Scientist: Which surface of the target does this nanobody cover?

Colleague: A pair of strands, their neighbouring loops and the start of a helix, on a putative MarR family transcriptional regulator from Microscilla. Every structure and outcome here is computed, and none has been tested experimentally.

Scientist: Here are the sequences, numbered straight along each chain rather than by an antibody scheme.

Target: MPFKVNESIAYLLTQNAKRTRAHFARLMKEHQLDFGQAGWIVLSRLWEEDGLTQQEISKRACVAKPNISNYCEQLEQTNYIVRIQDDKDKRNYRIYLTRKGKEAESLSCALSQQAHREMCTGLNDEEITQLKHLLIKMLNG

Starting nanobody: QVQLQESGGGLVQPGGSLRLSCAASGTSDDFYLMGWYRQAPGKERELVASIHKSGHINYAESVEGRFTISRDNVKNTLYLQMNSLKPEDTAMYYCRDLADNSWGQGTQVTVSS

Backbone model:
């Protein structure tokens, strides 16, 4: 039997990730959150731990450092973050939330959770739990 | 709206000490991210020291070991202890709430014989 791309795990993962991101982006626009997916990549890490360097964010998000640098520049221009030169490595910056960045956390995280629940509408709770377990197992294997 | 008021500047001889204070009012963010900046004549404003609510502190290399930033959360006041002052430390010193992008009016520090 020929390989069917639309039945592959890689395709299924990619399509579900695209759907979730698109849905989250729509929810963010509806609630006047203007930082987008690029901003979410950075802000979601800072909400977990403020004061990360761009390199630390790059590693945690699995996104190339030049992209993280660009995202941080955009977030700084829109006043979500400030950058402070790292005293141990003057070529690197630590990224801190502004008040605007801090205040965006509660709604943004709630909308992310909503997007995830709506992505999973066709699954019951047991299936969702098993899916997470299998995806974690796959990621660690 | 954060209101910031610096004090403690003045004229001091080389090798002397000064302690700058910055009283903050009109905010509830508990000094989330605060800093001291300075601007010497003819130069751009530069970061001298910053302190984050988590306790992380950053110093400019030119002042490390001589200056100490600290805060008093009960008095809602930010401090900069400046020891071993040099003529090149002469500048207008500004308090900034970096999270709010608010500035004080500044306090002059002059180090000369």
């Amino acid at each position: 039997m020929p390989f069917k791309v639309n039945e592959s795990i890689a395709y299924l993962l990619t399509q579900n990730a695209k759907r979730t991101r698109a849905h989250f982006a729509r929810l963010m626009k509806e609630h006047q959150l203007d930082f987008g997916q690029a901003g979410w990549i950075v802000l979601s890490r800072l909400w977990e731990e403020d004061g990360l360097t761009q390199q630390e964010i790059s590693k945690r998000a699995c996104v190339a450092k030049p992209n993280i640098s660009n995202y941080c520049e955009q977030l700084e221009q829109t006043n979500y973050i400030v950058r402070i030169q790292d005293d141990k490595d003057k070529r690197n910056y630590r990224i801190y939330l502004t008040r605007k960045g801090k205040e965006a956390e509660s709604l943004s995280c709630a909308l992310s959770q909503q997007a995830h629940r709506e992505m999973c509408t066709g699954l019951n709770d047991e299936e969702i739990t098993q899916l997470k377990h299998l995806l974690i197992k796959m990621l660690n294997g | 709206q954060v209101q910031l008021q610096e004090s403690g500047g003045g004229l001091v001889q080389p090798g002397g000490s000064l302690r700058l204070s910055c009283a903050a009012s009109g905010t509830s963010d508990d000094f989330y991210l605060m800093g001291w900046y300075r601007q010497a004549p003819g130069k751009e404003r530069e970061l001298v020291a910053s302190i984050h609510k988590s306790g992380h502190i950053n110093y400019a290399e030119s002042v490390e070991g001589r200056f100490t930033i600290s805060r008093d959360n009960v008095k809602n006041t930010l401090y900069l202890q400046m020891n071993s002052l040099k003529p090149e430390d002469t500048a207008m010193y500004y308090c900034r709430d970096l999270a709010d992008n608010s500035w004080g009016q500044g306090t002059q520090v002059t180090v000369s014989s």

Can I order the binder replacement Asn58Ala without worrying about losing binding?

Colleague: Yes, predicted binding holds about steady. This trims a polar CDR2 side chain to a methyl group. Neither version settles into a reliable position on the target, so there are no contacts to compare. The starting design remains the current lead.

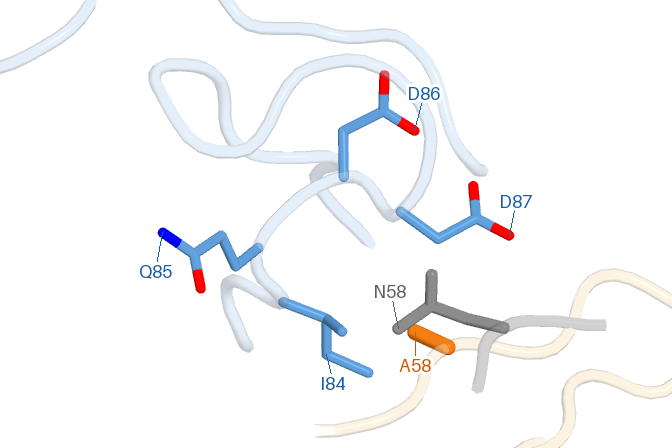
Asn58Ala near the target's Ile84, Gln85 and Asp87, with the old side chain gray, the new one orange and target residues blue. These views use one predicted model apiece and draw its polar contacts as dashes; the text follows the consensus of the predictions, so the two can differ.

Scientist: Should I expect Leu33Pro to leave binding intact, or change it?

Colleague: Change it, for the worse, in the prediction. Proline in CDR1 removes a backbone NH and restricts the loop, but with both placements uncertain, contacts can't explain the loss. Leu33 stays.

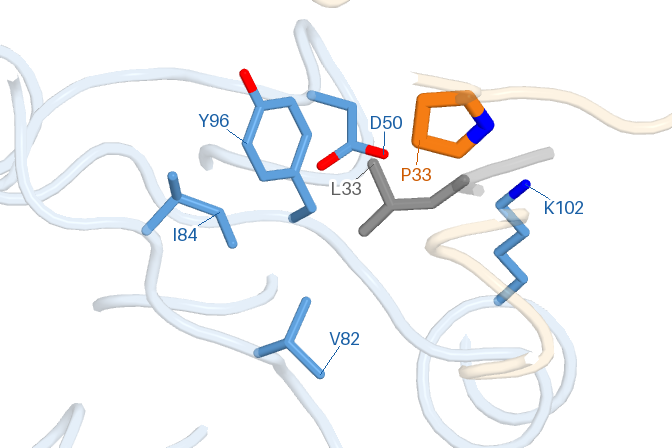
Leu33Pro with the target's Val82, Ile84 and Tyr96.

Scientist: Evaluate Tyr32Phe with Leu98His: better binder, worse binder, or equivalent?

Colleague: A worse binder, as modelled. CDR1 loses a hydroxyl and CDR3 gains a polar ring. The placement is still unresolved, and neither replacement can be singled out. Both are dropped.

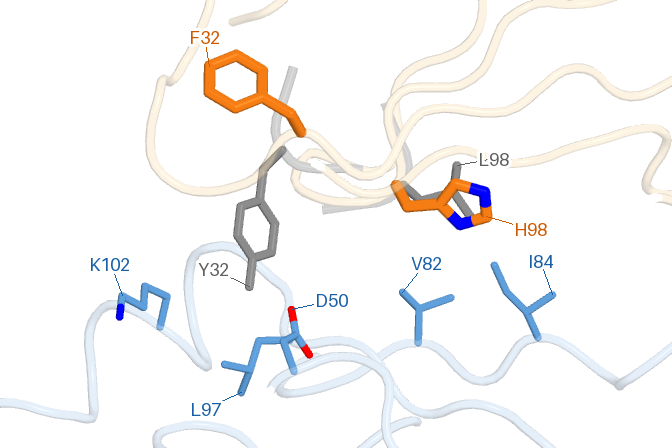
Tyr32Phe and Leu98His with the target's Val82, Leu97 and Lys102.

Scientist: Does Tyr32Lys do anything to binding at all?

Colleague: Yes, it is predicted to weaken it. A long, positive side chain replaces the ring, and again there is no dependable geometry to say why that hurts. The current lead is unchanged.

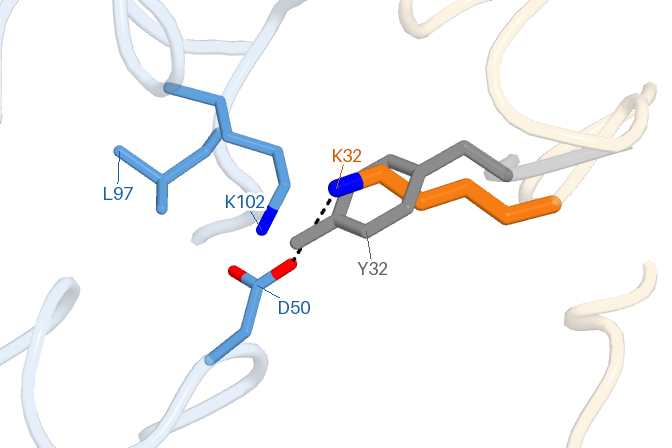
Tyr32Lys with the target's Asp50, Leu97 and Lys102.

Scientist: Is Tyr32Thr safe to order?

Colleague: Yes, binding is expected to improve. The binder now takes up a definite position, with Thr32 hydrogen bonding to the target's Lys102. A short, neutral, polar side chain may fit beside that lysine better than a ring or another positive charge. This variant becomes the current lead.

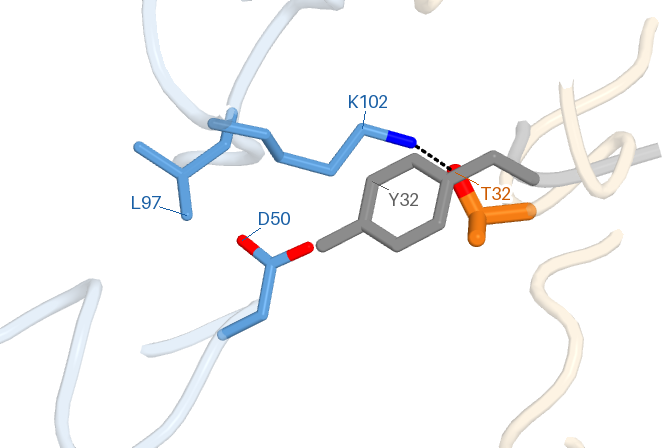
Tyr32Thr with the target's Asp50, Leu97 and Lys102.

Scientist: Would Asp30Phe leave binding intact, or change it?

Colleague: The prediction is a change for the worse. Asp30, in CDR1, only grazes the target's Lys102, and with phenylalanine the placement becomes uncertain. So faint a contact doesn't explain much. Asp30 stays.

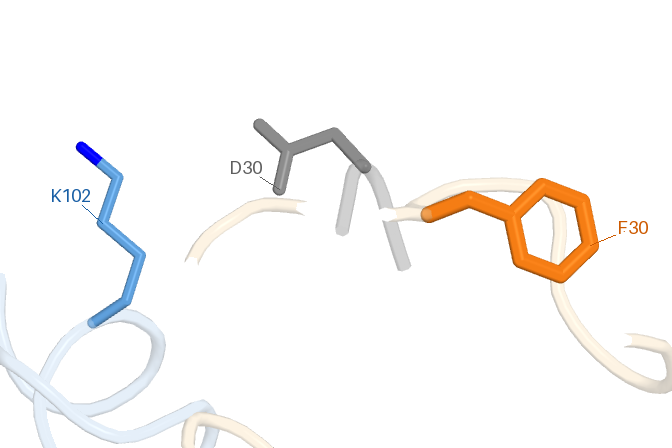
Asp30Phe with the target's Lys102.

Scientist: How does Asn58Leu compare: better, worse or equivalent?

Colleague: A much worse binder, by prediction. The binder's Asn58 rests against the target's Ile84 and hydrogen bonds to the backbone of Gln85. Leucine can't make that side-chain bond, which may be why the binder loses its defined position. Alanine can't either, but it was tried in a design with no settled position to lose. Asn58 stays.

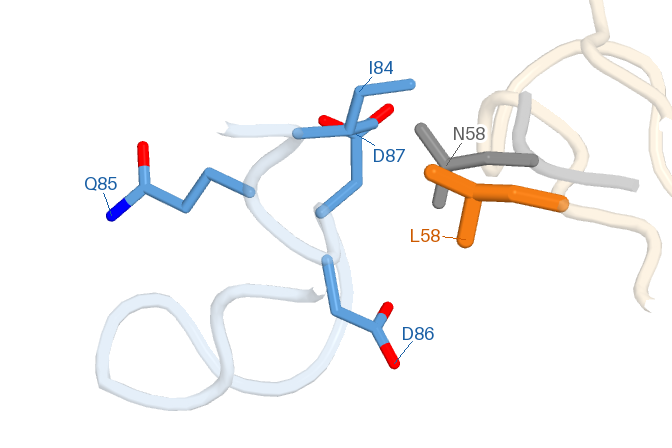
Asn58Leu with the target's Ile84, Gln85 and Asp87.

Scientist: Does His56Arg with Ala99Tyr do anything to binding?

Colleague: Yes, it greatly strengthens predicted binding. In CDR3, Ala99 touches the target's Thr98 and makes a backbone-to-backbone hydrogen bond with its Arg99. Tyr99 keeps that bond and spreads across the target's Leu97, Thr98, Arg99 and Lys102. The binder's Asp100 also comes to rest on that arginine, while Thr32 loses its hydrogen bond.

In CDR2, Arg56 lies against the target's Arg94 as histidine did, now bringing like charges together. The tyrosine's broader contact is a plausible source of the gain, but the replacements arrive together, so neither earns sole credit. Both enter the current lead.

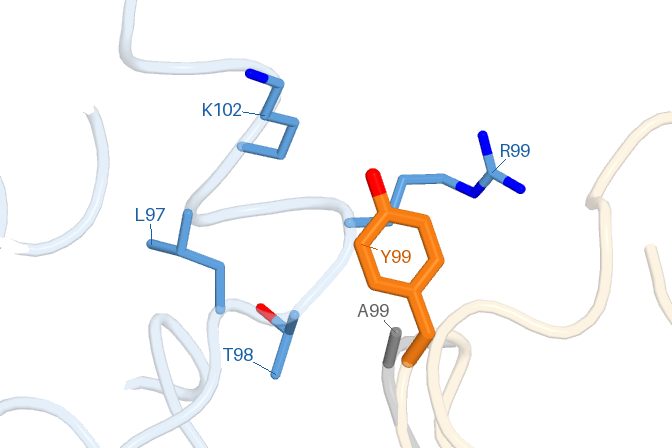
Ala99Tyr with the target's Leu97, Thr98, Arg99 and Lys102.

Scientist: Can I order Asn58Trp with Tyr99Val without risking binding?

Colleague: No, binding likely drops sharply. The binder's Asn58, now hydrogen bonded to the backbone of the target's Asp87, gives way to a ring that touches Ile84, Gln85 and Asp87 without that bond. Val99 keeps its backbone bond and still reaches the target's Thr98 and Lys102, but no longer lies against Leu97 or Arg99. Either loss could matter, and neither replacement is kept.

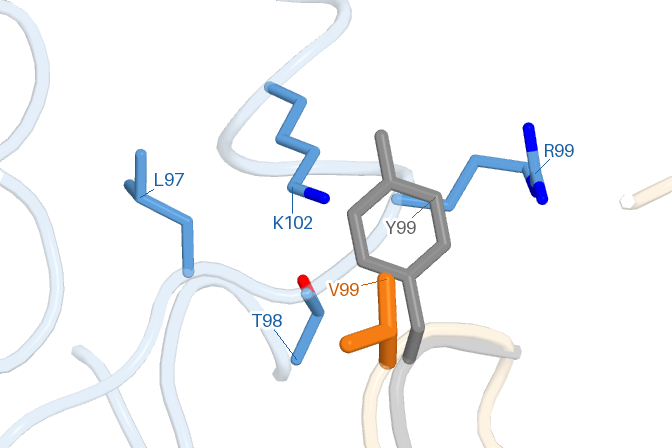
Tyr99Val with the target's Leu97, Thr98, Arg99 and Lys102.

Scientist: Should I expect Asp30Pro with Leu33Phe to change binding?

Colleague: Yes, for the better, according to the prediction. Binder position 30 has no lasting contact before or after. Leu33 sits on the target's Ile84 and Tyr96, and Phe33 extends that contact to Val82. The larger ring may cover this hydrophobic strand surface more fully, though proline could also help by stiffening CDR1. The pair joins the current lead.

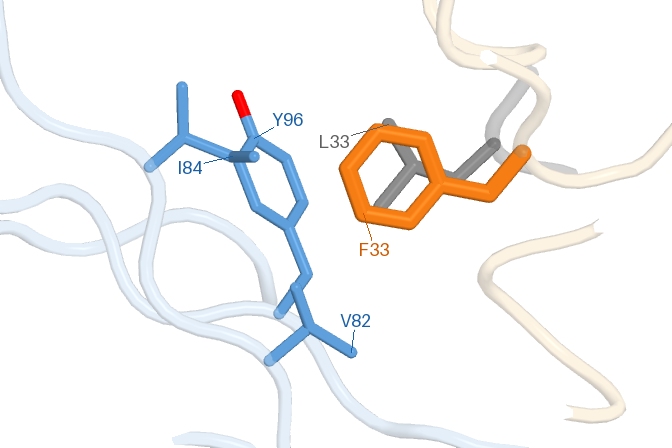
Leu33Phe with the target's Val82, Ile84 and Tyr96.

Scientist: Evaluate Leu98Tyr with Tyr99Glu.

Colleague: A far worse binder, as computed. In the current lead, Leu98 touches the target's Val82, while Tyr99 covers the stretch from the target's Leu97 to Lys102. The variant has no reliable placement. Glutamate might seem suited to the positive residues there, but it lacks the ring's broad face, and the bulkier residue 98 may also interfere. Both are dropped.

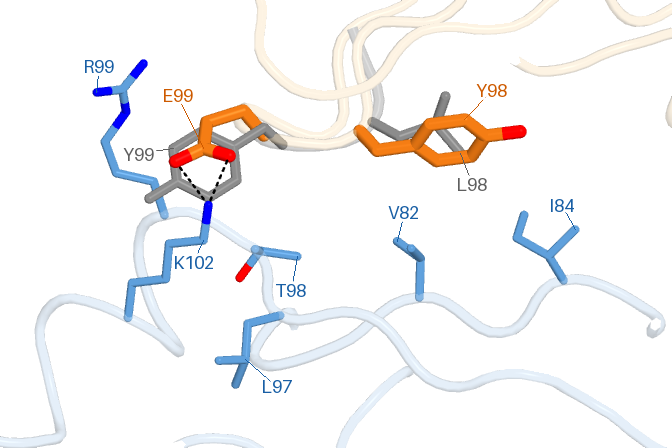
Leu98Tyr and Tyr99Glu with the target's Val82, Leu97, Arg99 and Lys102.

Scientist: Does Tyr59Lys with Tyr99Asp affect binding at all?

Colleague: Yes, it weakens predicted binding severely, and the placement becomes uncertain. Tyr59, in CDR2, only brushes the target's Asp87, whereas Tyr99 has extensive contact. That makes the short, charged aspartate the likelier cause, though this pair can't prove it. The current lead stands.

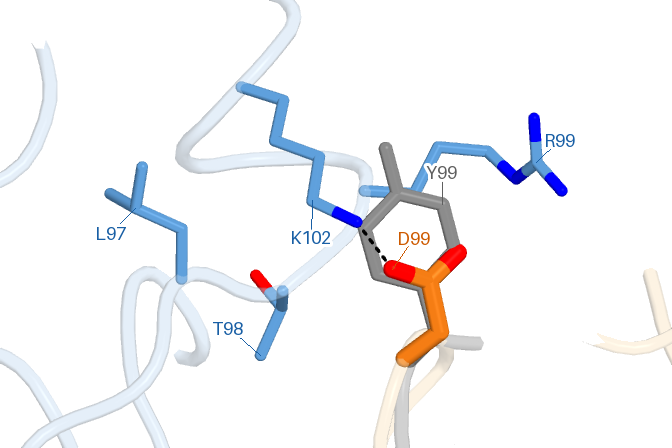
Tyr99Asp with the target's Leu97, Thr98, Arg99 and Lys102.

Scientist: Could I order Leu98Thr with Tyr99Arg and keep binding?

Colleague: No, binding is expected to fall a long way. The binder shifts, and its new arginine retains only the backbone bond to the target's Arg99. The binder's Thr98 reaches the target's Ile84 and Tyr96 as well as Val82. In CDR1, Thr27 gains a hydrogen bond and Asp29 a salt bridge to the target's Arg99, and Thr32 bonds to its Lys102 again.

Meanwhile, the binder's Phe33, Leu47 and Arg56 lose their contacts with the target's Val82, Ile84 and Arg94, respectively. The new polar links apparently don't repay the lost packing, so the variant is set aside.

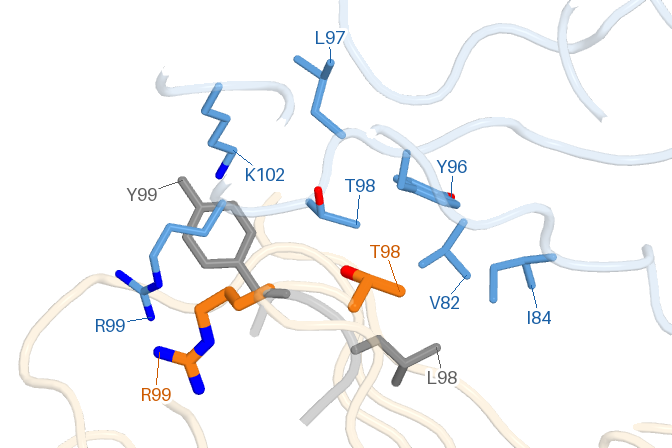
Leu98Thr and Tyr99Arg with the target's Val82, Ile84, Tyr96 and Arg99.

Scientist: Will Leu98His with Tyr99Asn leave binding intact?

Colleague: No, it changes predicted binding much for the worse, leaving no trustworthy placement. Both side chains become more polar, which may suit the target's Val82 and Leu97 poorly, though their effects can't be separated. Leu98 and Tyr99 stay in the binder.

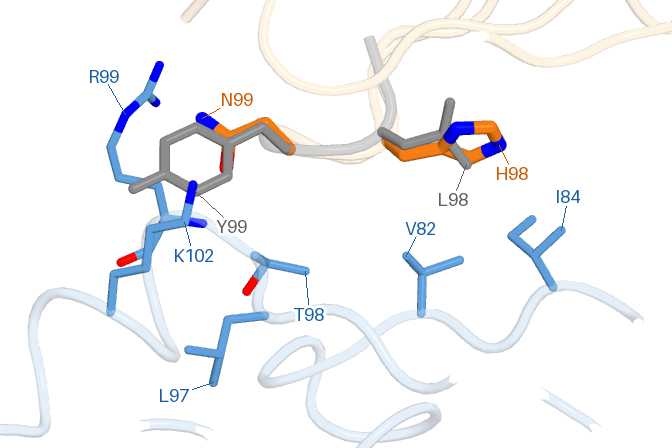
Leu98His and Tyr99Asn with the target's Val82, Leu97 and Arg99.

Scientist: Is Tyr99Thr with Asp100Asn better, worse or equivalent?

Colleague: Far worse, in the prediction. In the current lead, Asp100 rests on the target's Arg99 and forms a salt bridge with it. Asparagine removes that charge while threonine removes the neighbouring ring, and the binder no longer settles. Either could be responsible, and neither is kept.

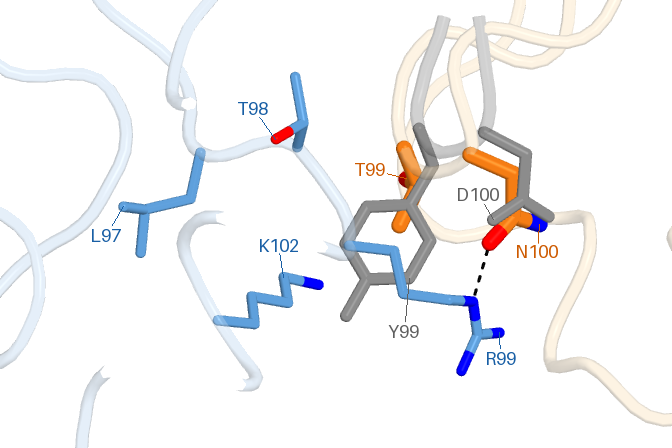
Tyr99Thr and Asp100Asn with the target's Leu97, Arg99 and Lys102.

Scientist: Does Arg56His with Tyr99Ala make any difference?

Colleague: Yes, it greatly weakens modelled binding. Restoring these original residues leaves the placement uncertain, even with Phe33 in the binder. Histidine removes the like-charge pairing with the target's Arg94, but any relief evidently doesn't offset what is lost. This supports Arg56 and Tyr99 as a pair, and both stay.

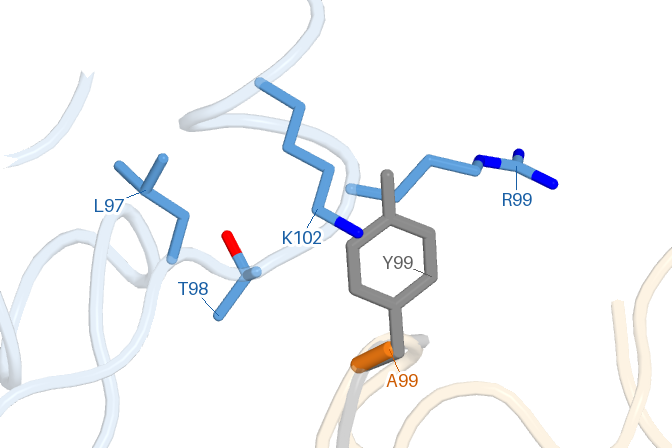
Tyr99Ala with the target's Leu97, Thr98, Arg99 and Lys102.

Scientist: Which design comes out best overall?

Colleague: The one carrying Asp30Pro, Tyr32Thr, Leu33Phe, His56Arg and Ala99Tyr. It is predicted to bind far better than the start, with moderate confidence in its interface.

Final nanobody: QVQLQESGGGLVQPGGSLRLSCAASGTSDPFTFMGWYRQAPGKERELVASIHKSGRINYAESVEGRFTISRDNVKNTLYLQMNSLKPEDTAMYYCRDLYDNSWGQGTQVTVSS

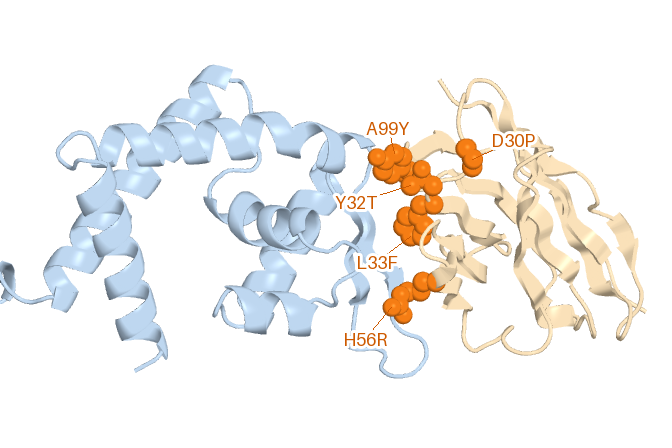
The final complex, with the target pale blue, the binder pale orange and side chains that differ from the start as orange spheres.

Scientist: So what does this target want from a binder?

Colleague: The predictions favor hydrophobic and aromatic cover for its strands. The binder's Phe33 lies across the target's Val82, Ile84 and Tyr96, supported by Leu98, His52 and the framework's Leu47. Where strand meets helix, they favor tyrosine at binder position 99, combining broad contact with a backbone bond. Every variant that replaces it fares far worse, although each carries another replacement too.

Acidic side chains appear to suit the edges, where the binder's Asp100 pairs with the target's Arg99 and its Glu61 with the target's Lys90. Compact polar residues are favored at binder positions 32 and 58, while Arg56 is accommodated despite the like charge beside it.

The predictions argue against large hydrophobic residues at binder position 58, lysine at 32, proline at 33, phenylalanine at 30, and trading the ring at 99 for a small or charged side chain.